Substitutions in an antibody Fv modelled against rice IAA9

The starting design was an antibody Fv set against the PB1 domain of auxin-responsive protein IAA9 from Oryza sativa subsp. japonica.

Target sequence: ANYVKVKKEGDAIGRKVDLALHSSYDELAATLARMFPTNDHQGEKKMANDDHGDAAGPVVTYEDGDGDWMLVGDVPWDDFARSVKRLKILG

Starting design: VH: EVQLQQSGPELVKPGASVKISCKASGYTSTDYSMNWMKQSPEKSLEWIGEIFPGNGKTTDNQKFKAKATLTVDKSSSTAYMQLKSLTSEDSAVYYCARTSRYYWGQGTSVTVSS VL: DIVLTQSPASLAVSLGQRATISCRASESLRLLSIHVLQWYQQKPGQPPKVLIYAASLLRSGVPARFSGSGSGTDFSLNIHPVEEDDIAMYFCQQGRSSPTTFGGGTKLEIK

Predicted structure:
Amino acid sequence: ANYVKVKKEGDAIGRKVDLALHSSYDELAATLARMFPTNDHQGEKKMANDDHGDAAGPVVTYEDGDGDWMLVGDVPWDDFARSVKRLKILG
Amino acid sequence: EVQLQQSGPELVKPGASVKISCKASGYTSTDYSMNWMKQSPEKSLEWIGEIFPGNGKTTDNQKFKAKATLTVDKSSSTAYMQLKSLTSEDSAVYYCARTSRYYWGQGTSVTVSS
Amino acid sequence: DIVLTQSPASLAVSLGQRATISCRASESLRLLSIHVLQWYQQKPGQPPKVLIYAASLLRSGVPARFSGSGSGTDFSLNIHPVEEDDIAMYFCQQGRSSPTTFGGGTKLEIK
Repeated sequence: ANYVKVKKEGDAIGRKVDLALHSSYDELAATLARMFPTNDHQGEKKMANDDHGDAAGPVVTYEDGDGDWMLVGDVPWDDFARSVKRLKILG
Repeated sequence: EVQLQQSGPELVKPGASVKISCKASGYTSTDYSMNWMKQSPEKSLEWIGEIFPGNGKTTDNQKFKAKATLTVDKSSSTAYMQLKSLTSEDSAVYYCARTSRYYWGQGTSVTVSS
Repeated sequence: DIVLTQSPASLAVSLGQRATISCRASESLRLLSIHVLQWYQQKPGQPPKVLIYAASLLRSGVPARFSGSGSGTDFSLNIHPVEEDDIAMYFCQQGRSSPTTFGGGTKLEIK
């Protein structure tokens, strides 16, 4: 087991993710999506944009071994998975 | 300041083994993985694998699993890579790196002469 | 394994002009809101030095004349204006999927 605390900005309560159950960024992203679902269906106004930037996911940061907040995805998965202390989802 | 100091150049015969060291200083080595890369003279970099000094566990590129063995000595903050059954295709510069914040050793040249 | 294809293999650019280096990935490098792609500079006899991470973010201490762009599978490194100190090899690297892989490199020369 390798539990990491995850907190989304604006949520009162954090969650835990067991990184030992994850072998890739894809698996982590899927877990975070289940824990923190978005309300993408709220606005029928979504279709006006022609956004091919389509970086549609949240910004996720992590605390590294030095206590600094870094961008999830800044290093290969194996480096990330072994050194991450906790996660923060920005809003 | 973070520094990764690698051992010196190696000139070896085919069939032999070599062990390259990478001494880490300026940070807590058990908090970060140590990665190893191969750079052949005319080729891009190739990732060999990583080792986490905190528990000694590795993740290896399957291509190098039979060639390279990664180890650490936590008391000296030194990572090692052993290359075995050397052939001319193993002649390259090998780097250790802490990819978190992108610190690289100076490289170790291995030349396998026939 | 994700294959990164860089182009061109070599590039000659006059001082003060723009250099553009392309990196194409065989699969999307997207992770959430970012792309897991780095750009490195390597001068002879030296280890690689990172310039750009997450496709577009400049590493602290790297001159602003370096910039990265792109999304999905198509990425570019721009150098403008090119200075003599920029003579080097340039590599892209993806960290999206294990094993991490590198592009084949682009040699930048002046003139």

H: and L: mark the binder's heavy and light chains, and unprefixed residues belong to the target. Numbering is sequential along each chain. All structures, and all verdicts on whether binding rose, fell or held, came from computation rather than experiment.

The heavy chain faced a largely acidic surface. H:Arg101 formed salt bridges with Asp64, Asp66 and Asp68, while H:Glu50 paired with Arg82 but lay close to Asp78 and Asp79. The light chain laid CDR-L1 against Tyr25, Val60, Leu71 and Val72, and L:Arg96 paired with Asp26. This design served as the first lead.

The first trial combined H:D31S, H:T99A and H:R101H, and the modelled interface deteriorated sharply. The variant could not be placed on the target with confidence. In CDR-H3, H:Thr99 had hydrogen-bonded to Asp79 and H:Arg101 had engaged the aspartate cluster. Alanine lacks the hydroxyl, and histidine is shorter than arginine and mostly neutral, so either loss may have contributed.

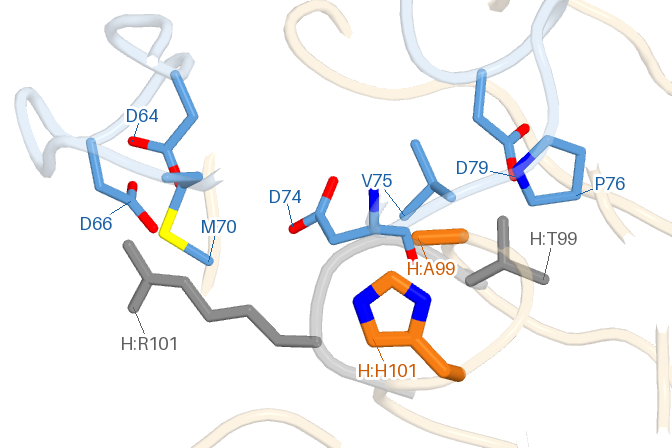
H:R101H and H:T99A laid onto the earlier pose near Asp64, Asp66 and Asp79, with old side chains gray, new ones orange and target residues blue. Each close-up shows one of several predicted models, with close polar atoms joined by dashes; the description keeps to bonds found in a majority of the models.

With H:F52Y, H:R98D and H:R101P, the modelled interface again became much poorer, and no reliable pose emerged. H:Phe52 had rested against Arg82, and H:Arg98 had grazed Asp66. Removing both arginines and adding an aspartate plausibly suited this acidic surface badly, although no substitution was tested alone.

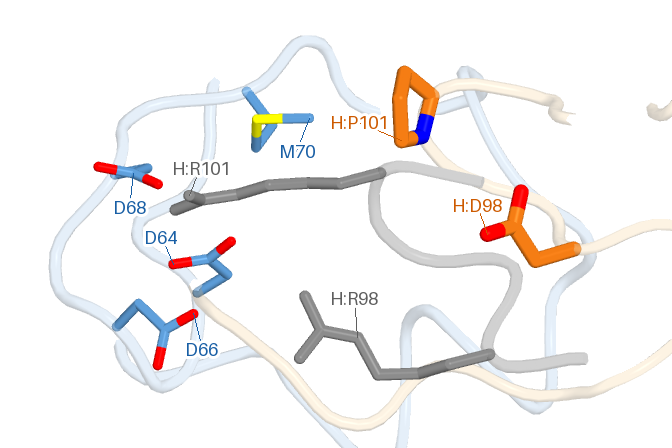
H:R101P and H:R98D with Asp64, Asp66, Asp68 and Met70.

Pairing H:D31S with L:G95H improved the modelled interface. In CDR-L3, glycine had scarcely reached the target, whereas histidine hydrogen-bonded to the backbone of Gly73, Asp74 and Val75 and packed against Val75 and Pro76. A polar ring can both cover a loop and satisfy its exposed backbone. H:Ser31 made little contact but removed a negative charge, so it may also have helped. Both substitutions were carried forward.

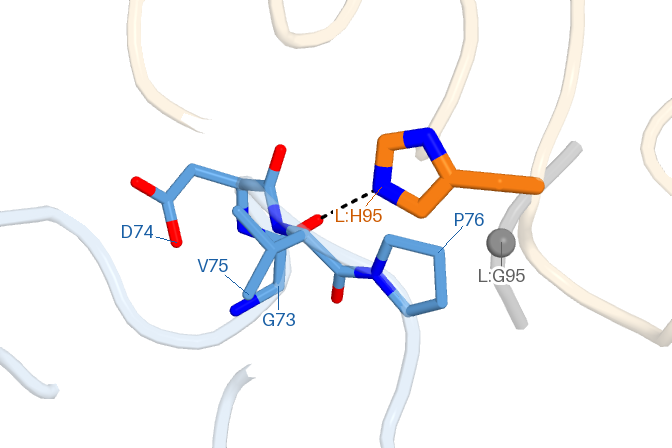
L:G95H beside Gly73, Asp74, Val75 and Pro76.

The modelled interface deteriorated relative to the current lead with H:S33E and L:I34T. In CDR-H1, H:Ser33 had hydrogen-bonded to Asp79. Glutamate reached Arg82 for a salt bridge but brought its charge close to Asp79, while the smaller L:Thr34 kept Leu71 and lost Gly73. Repulsion and reduced packing may have outweighed the new pairing.

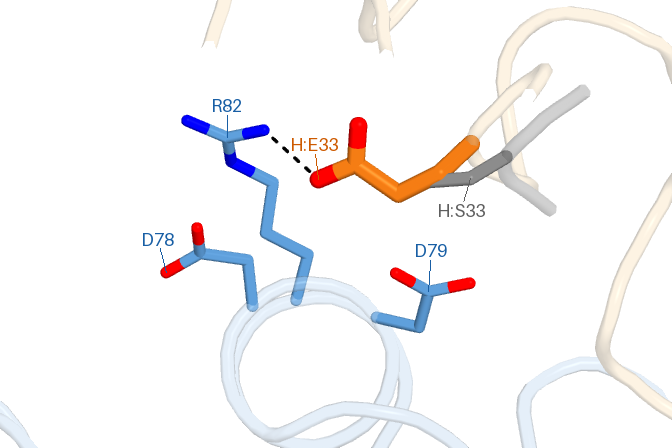
H:S33E with Asp78, Asp79 and Arg82.

Next came H:N55D, H:T99I and L:S56D, which improved the modelled interface. In CDR-H2, aspartate formed a salt bridge with Arg82 where asparagine had made no lasting contact. H:Ile99 packed against Val75 and Pro76 as threonine had in the current lead, but offered these nonpolar residues a more hydrophobic surface. L:Asp56 found no steady partner. The credit could not be divided, and all three entered the current lead.

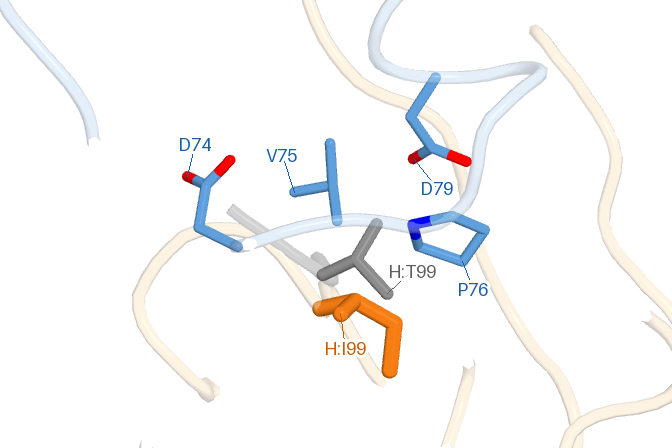
H:T99I with Asp74, Val75, Pro76 and Asp79.

A large deterioration of the modelled interface followed H:S33A, H:S100V and L:I34V. Alanine gave up the hydrogen bond from H:Ser33 to Asp79. H:Val100 gained packing against Val75, and L:Val34 still met Leu71. The missing hydroxyl at H:Ala33 was one possible cause, but the contacts did not explain so large a drop.

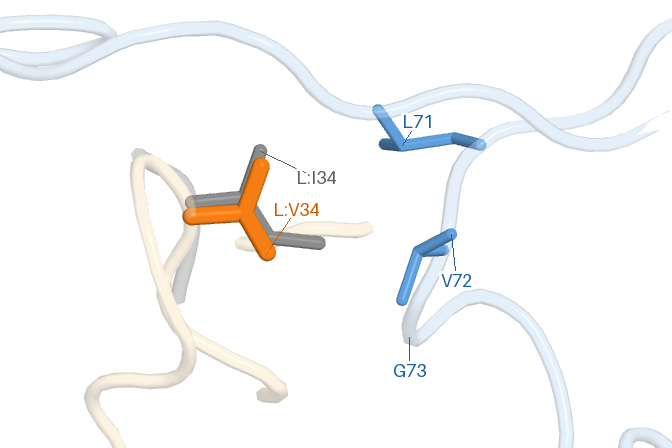
L:I34V with Leu71, Val72 and Gly73.

On its own, L:L32S made the modelled interface far worse. This CDR-L1 leucine had packed against Ala29 on a helix and Val60 on a strand. Serine instead hydrogen-bonded to the backbone of Pro58, and neighbouring L:Leu31 lost Val72. The polar bond apparently could not replace a hydrophobic side chain fitted to this patch.

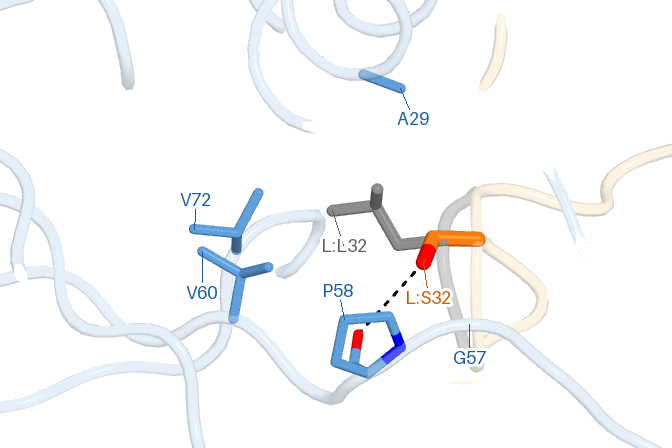
L:L32S with Ala29, Pro58, Val60 and Val72.

The single substitution H:S100D caused the modelled interface to deteriorate. Serine had only brushed Val75, aspartate made no persistent contact, and adjacent H:Arg101 lost its packing against Met70. An unpaired negative charge was probably unwelcome so near an acidic surface.

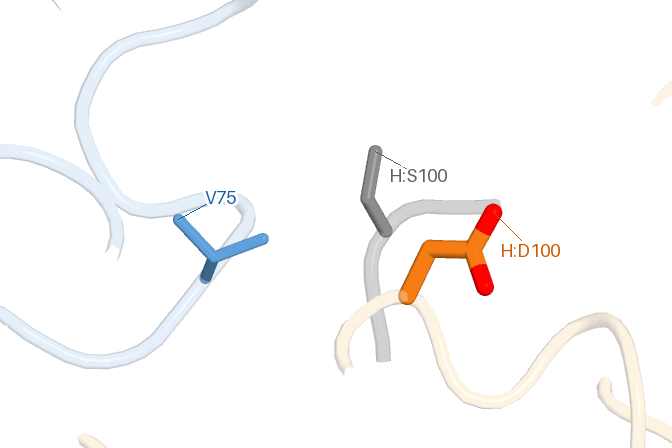
H:S100D near Val75.

Under H:T59L and L:L31Y, the modelled interface deteriorated markedly. In CDR-H2, leucine replaced a hydrogen bond to Asp78 with nonpolar packing, a poor match for a carboxylate. L:Tyr31 kept the leucine's contacts with Tyr25 and Val72, reached Ala29 and hydrogen-bonded to the Tyr25 backbone. The lost bond or the bulkier ring could have been responsible.

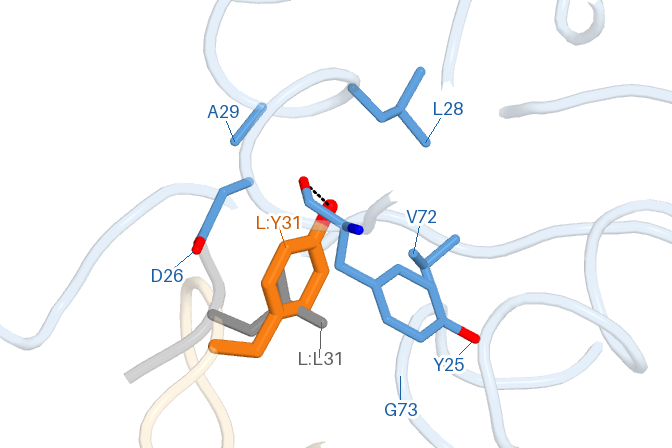
L:L31Y with Tyr25, Ala29 and Val72.

The trial of H:F52D, H:D55N and L:H95G left the modelled interface much poorer. H:Asp52 gained a salt bridge with Arg82, but H:Asn55 lost one, and L:Gly95 surrendered the histidine's hold on the loop from Gly73 to Pro76. The pose also shifted. This fitted a useful role for the two reverted residues, though the loss of the H:Phe52 ring could equally have mattered.

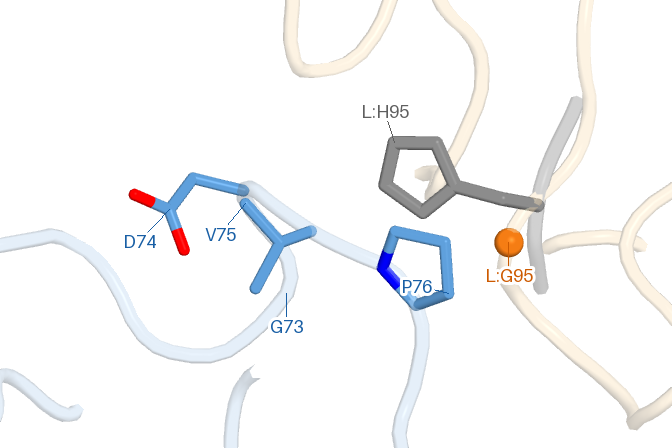
L:H95G beside Gly73, Asp74, Val75 and Pro76.

With H:Y32R alone, the modelled interface improved. The CDR-H1 tyrosine had hydrogen-bonded to Asp66. Arginine formed salt bridges with Asp64 and Asp79, and both packed against and hydrogen-bonded to Tyr62 and Ser83. The backbone of H:Ser31 also gained a hydrogen bond to Ser83. A long, positive side chain seemed well suited to linking the acidic strand and helix, and it joined the current lead.

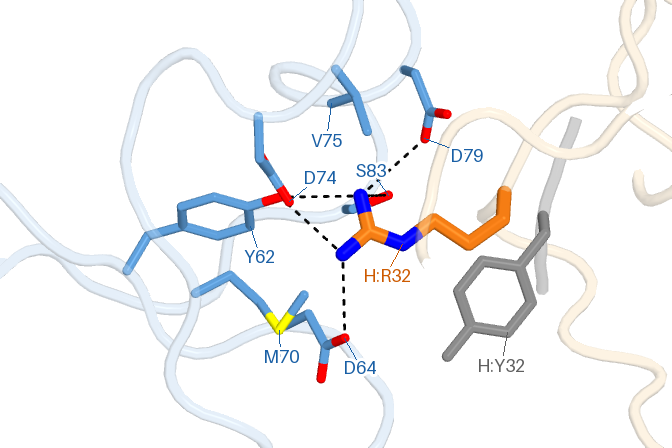
H:Y32R among Tyr62, Asp64, Asp79 and Ser83.

Introducing L:L32Y and L:T100N made the modelled interface worse. Tyrosine retained Ala29 and Val60 and added Pro58 and Val72, but neighbouring L:Ser33 lost its packing against Gly57 and Pro58. L:Asn100, like threonine before it, hardly met Pro76. The larger ring may have disturbed the fit of CDR-L1 despite touching more of the target.

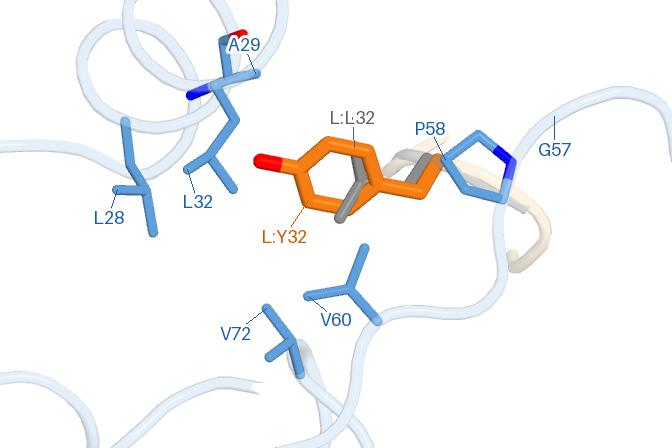
L:L32Y with Ala29, Gly57, Pro58, Val60 and Val72.

The modelled interface also deteriorated with H:R32N, H:E50V and L:L57Y. Short, neutral asparagine kept none of the arginine's contacts. H:Val50 removed a negative charge near Asp78 and Asp79, and L:Tyr57 in CDR-L2 packed against Leu71. Any benefit from these was probably outweighed by the loss of H:Arg32.

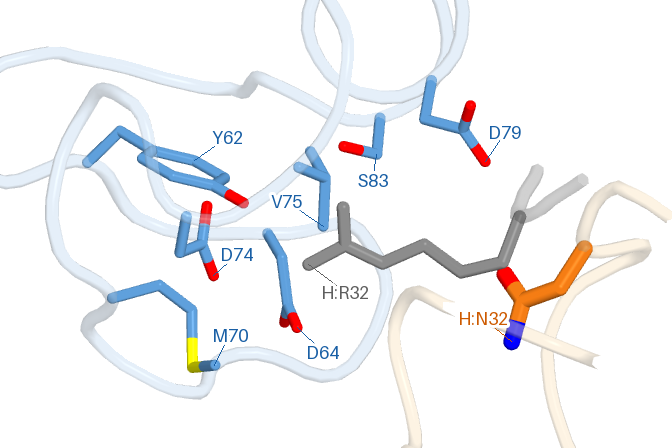
H:R32N with Tyr62, Asp64, Asp79 and Ser83.

Together, H:Y27W, H:R32D and H:S33R brought a steep deterioration of the modelled interface. Tryptophan lost the tyrosine's hydrogen bond and packing with Asp66, and H:Asp32 had no stable contact. H:Arg33 formed a salt bridge with Asp79 but sat near the like charge of Arg82. Moving the positive charge one position along did not appear to reproduce its role.

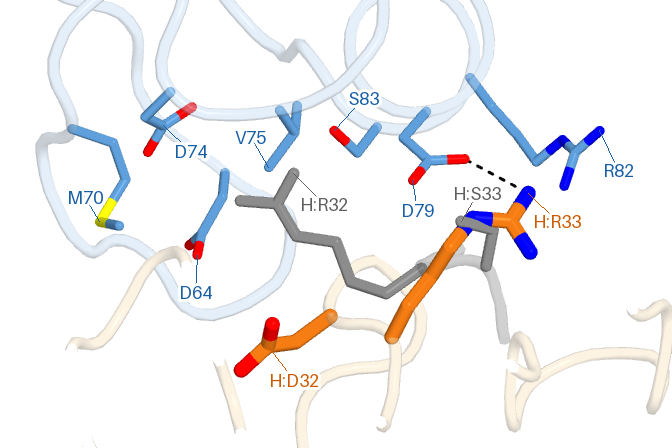
H:R32D and H:S33R with Asp64, Asp79, Arg82 and Ser83.

With L:L32F, L:H95Q and L:R96M, the modelled interface deteriorated. Phenylalanine spread onto Pro58, Val72 and the target's Leu32, while L:Ser33 lost its packing against Val59. Glutamine kept the backbone bond to Asp74 but not those to Gly73 and Val75. Methionine exchanged the Asp26 salt bridge for packing against Tyr25 and Asp26. Broader nonpolar contact seemingly failed to repay the lost polar bonds.

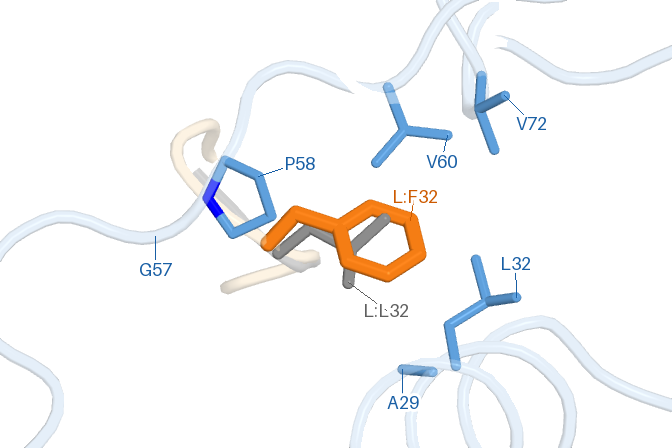
L:L32F with Ala29, Leu32, Pro58, Val60 and Val72 of the target.

The best design overall was the lead established by H:Y32R, which also carried H:D31S, H:N55D, H:T99I, L:S56D and L:G95H. Its modelled interface was confidently placed and far better than that of the start.

Final design: VH: EVQLQQSGPELVKPGASVKISCKASGYTSTSRSMNWMKQSPEKSLEWIGEIFPGDGKTTDNQKFKAKATLTVDKSSSTAYMQLKSLTSEDSAVYYCARISRYYWGQGTSVTVSS VL: DIVLTQSPASLAVSLGQRATISCRASESLRLLSIHVLQWYQQKPGQPPKVLIYAADLLRSGVPARFSGSGSGTDFSLNIHPVEEDDIAMYFCQQHRSSPTTFGGGTKLEIK

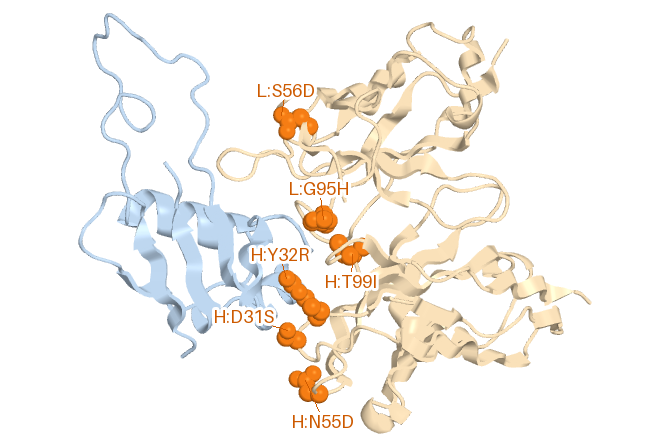
The whole final complex, with the target pale blue, the binder pale orange and side chains that differ from the start as orange spheres.

On the acidic face, the predictions favored long, positive side chains: H:Arg32 between Asp64 and Asp79, and H:Arg101 against Asp64 and Asp68. Hydroxyls at H:Tyr27, H:Ser33 and H:Thr59 served Asp66, Asp79 and Asp78, respectively, while H:Asp55 paired with Arg82 and L:Arg96 with Asp26. The loop from Gly73 to Pro76 appeared to suit a backbone-bonding ring at L:His95 alongside hydrophobic H:Ile99. The nonpolar patch around Ala29, Val60 and Val72 was best served by the medium-sized aliphatic side chains of L:Leu31 and L:Leu32.

The predictions disfavored aspartate at H:100 and serine at L:32, each tested alone. Less certainly, since these came in combinations, they argued against removing the anchoring arginines, putting either charge at H:33 between Asp79 and Arg82, and replacing the leucines at L:31 and L:32 with aromatic rings.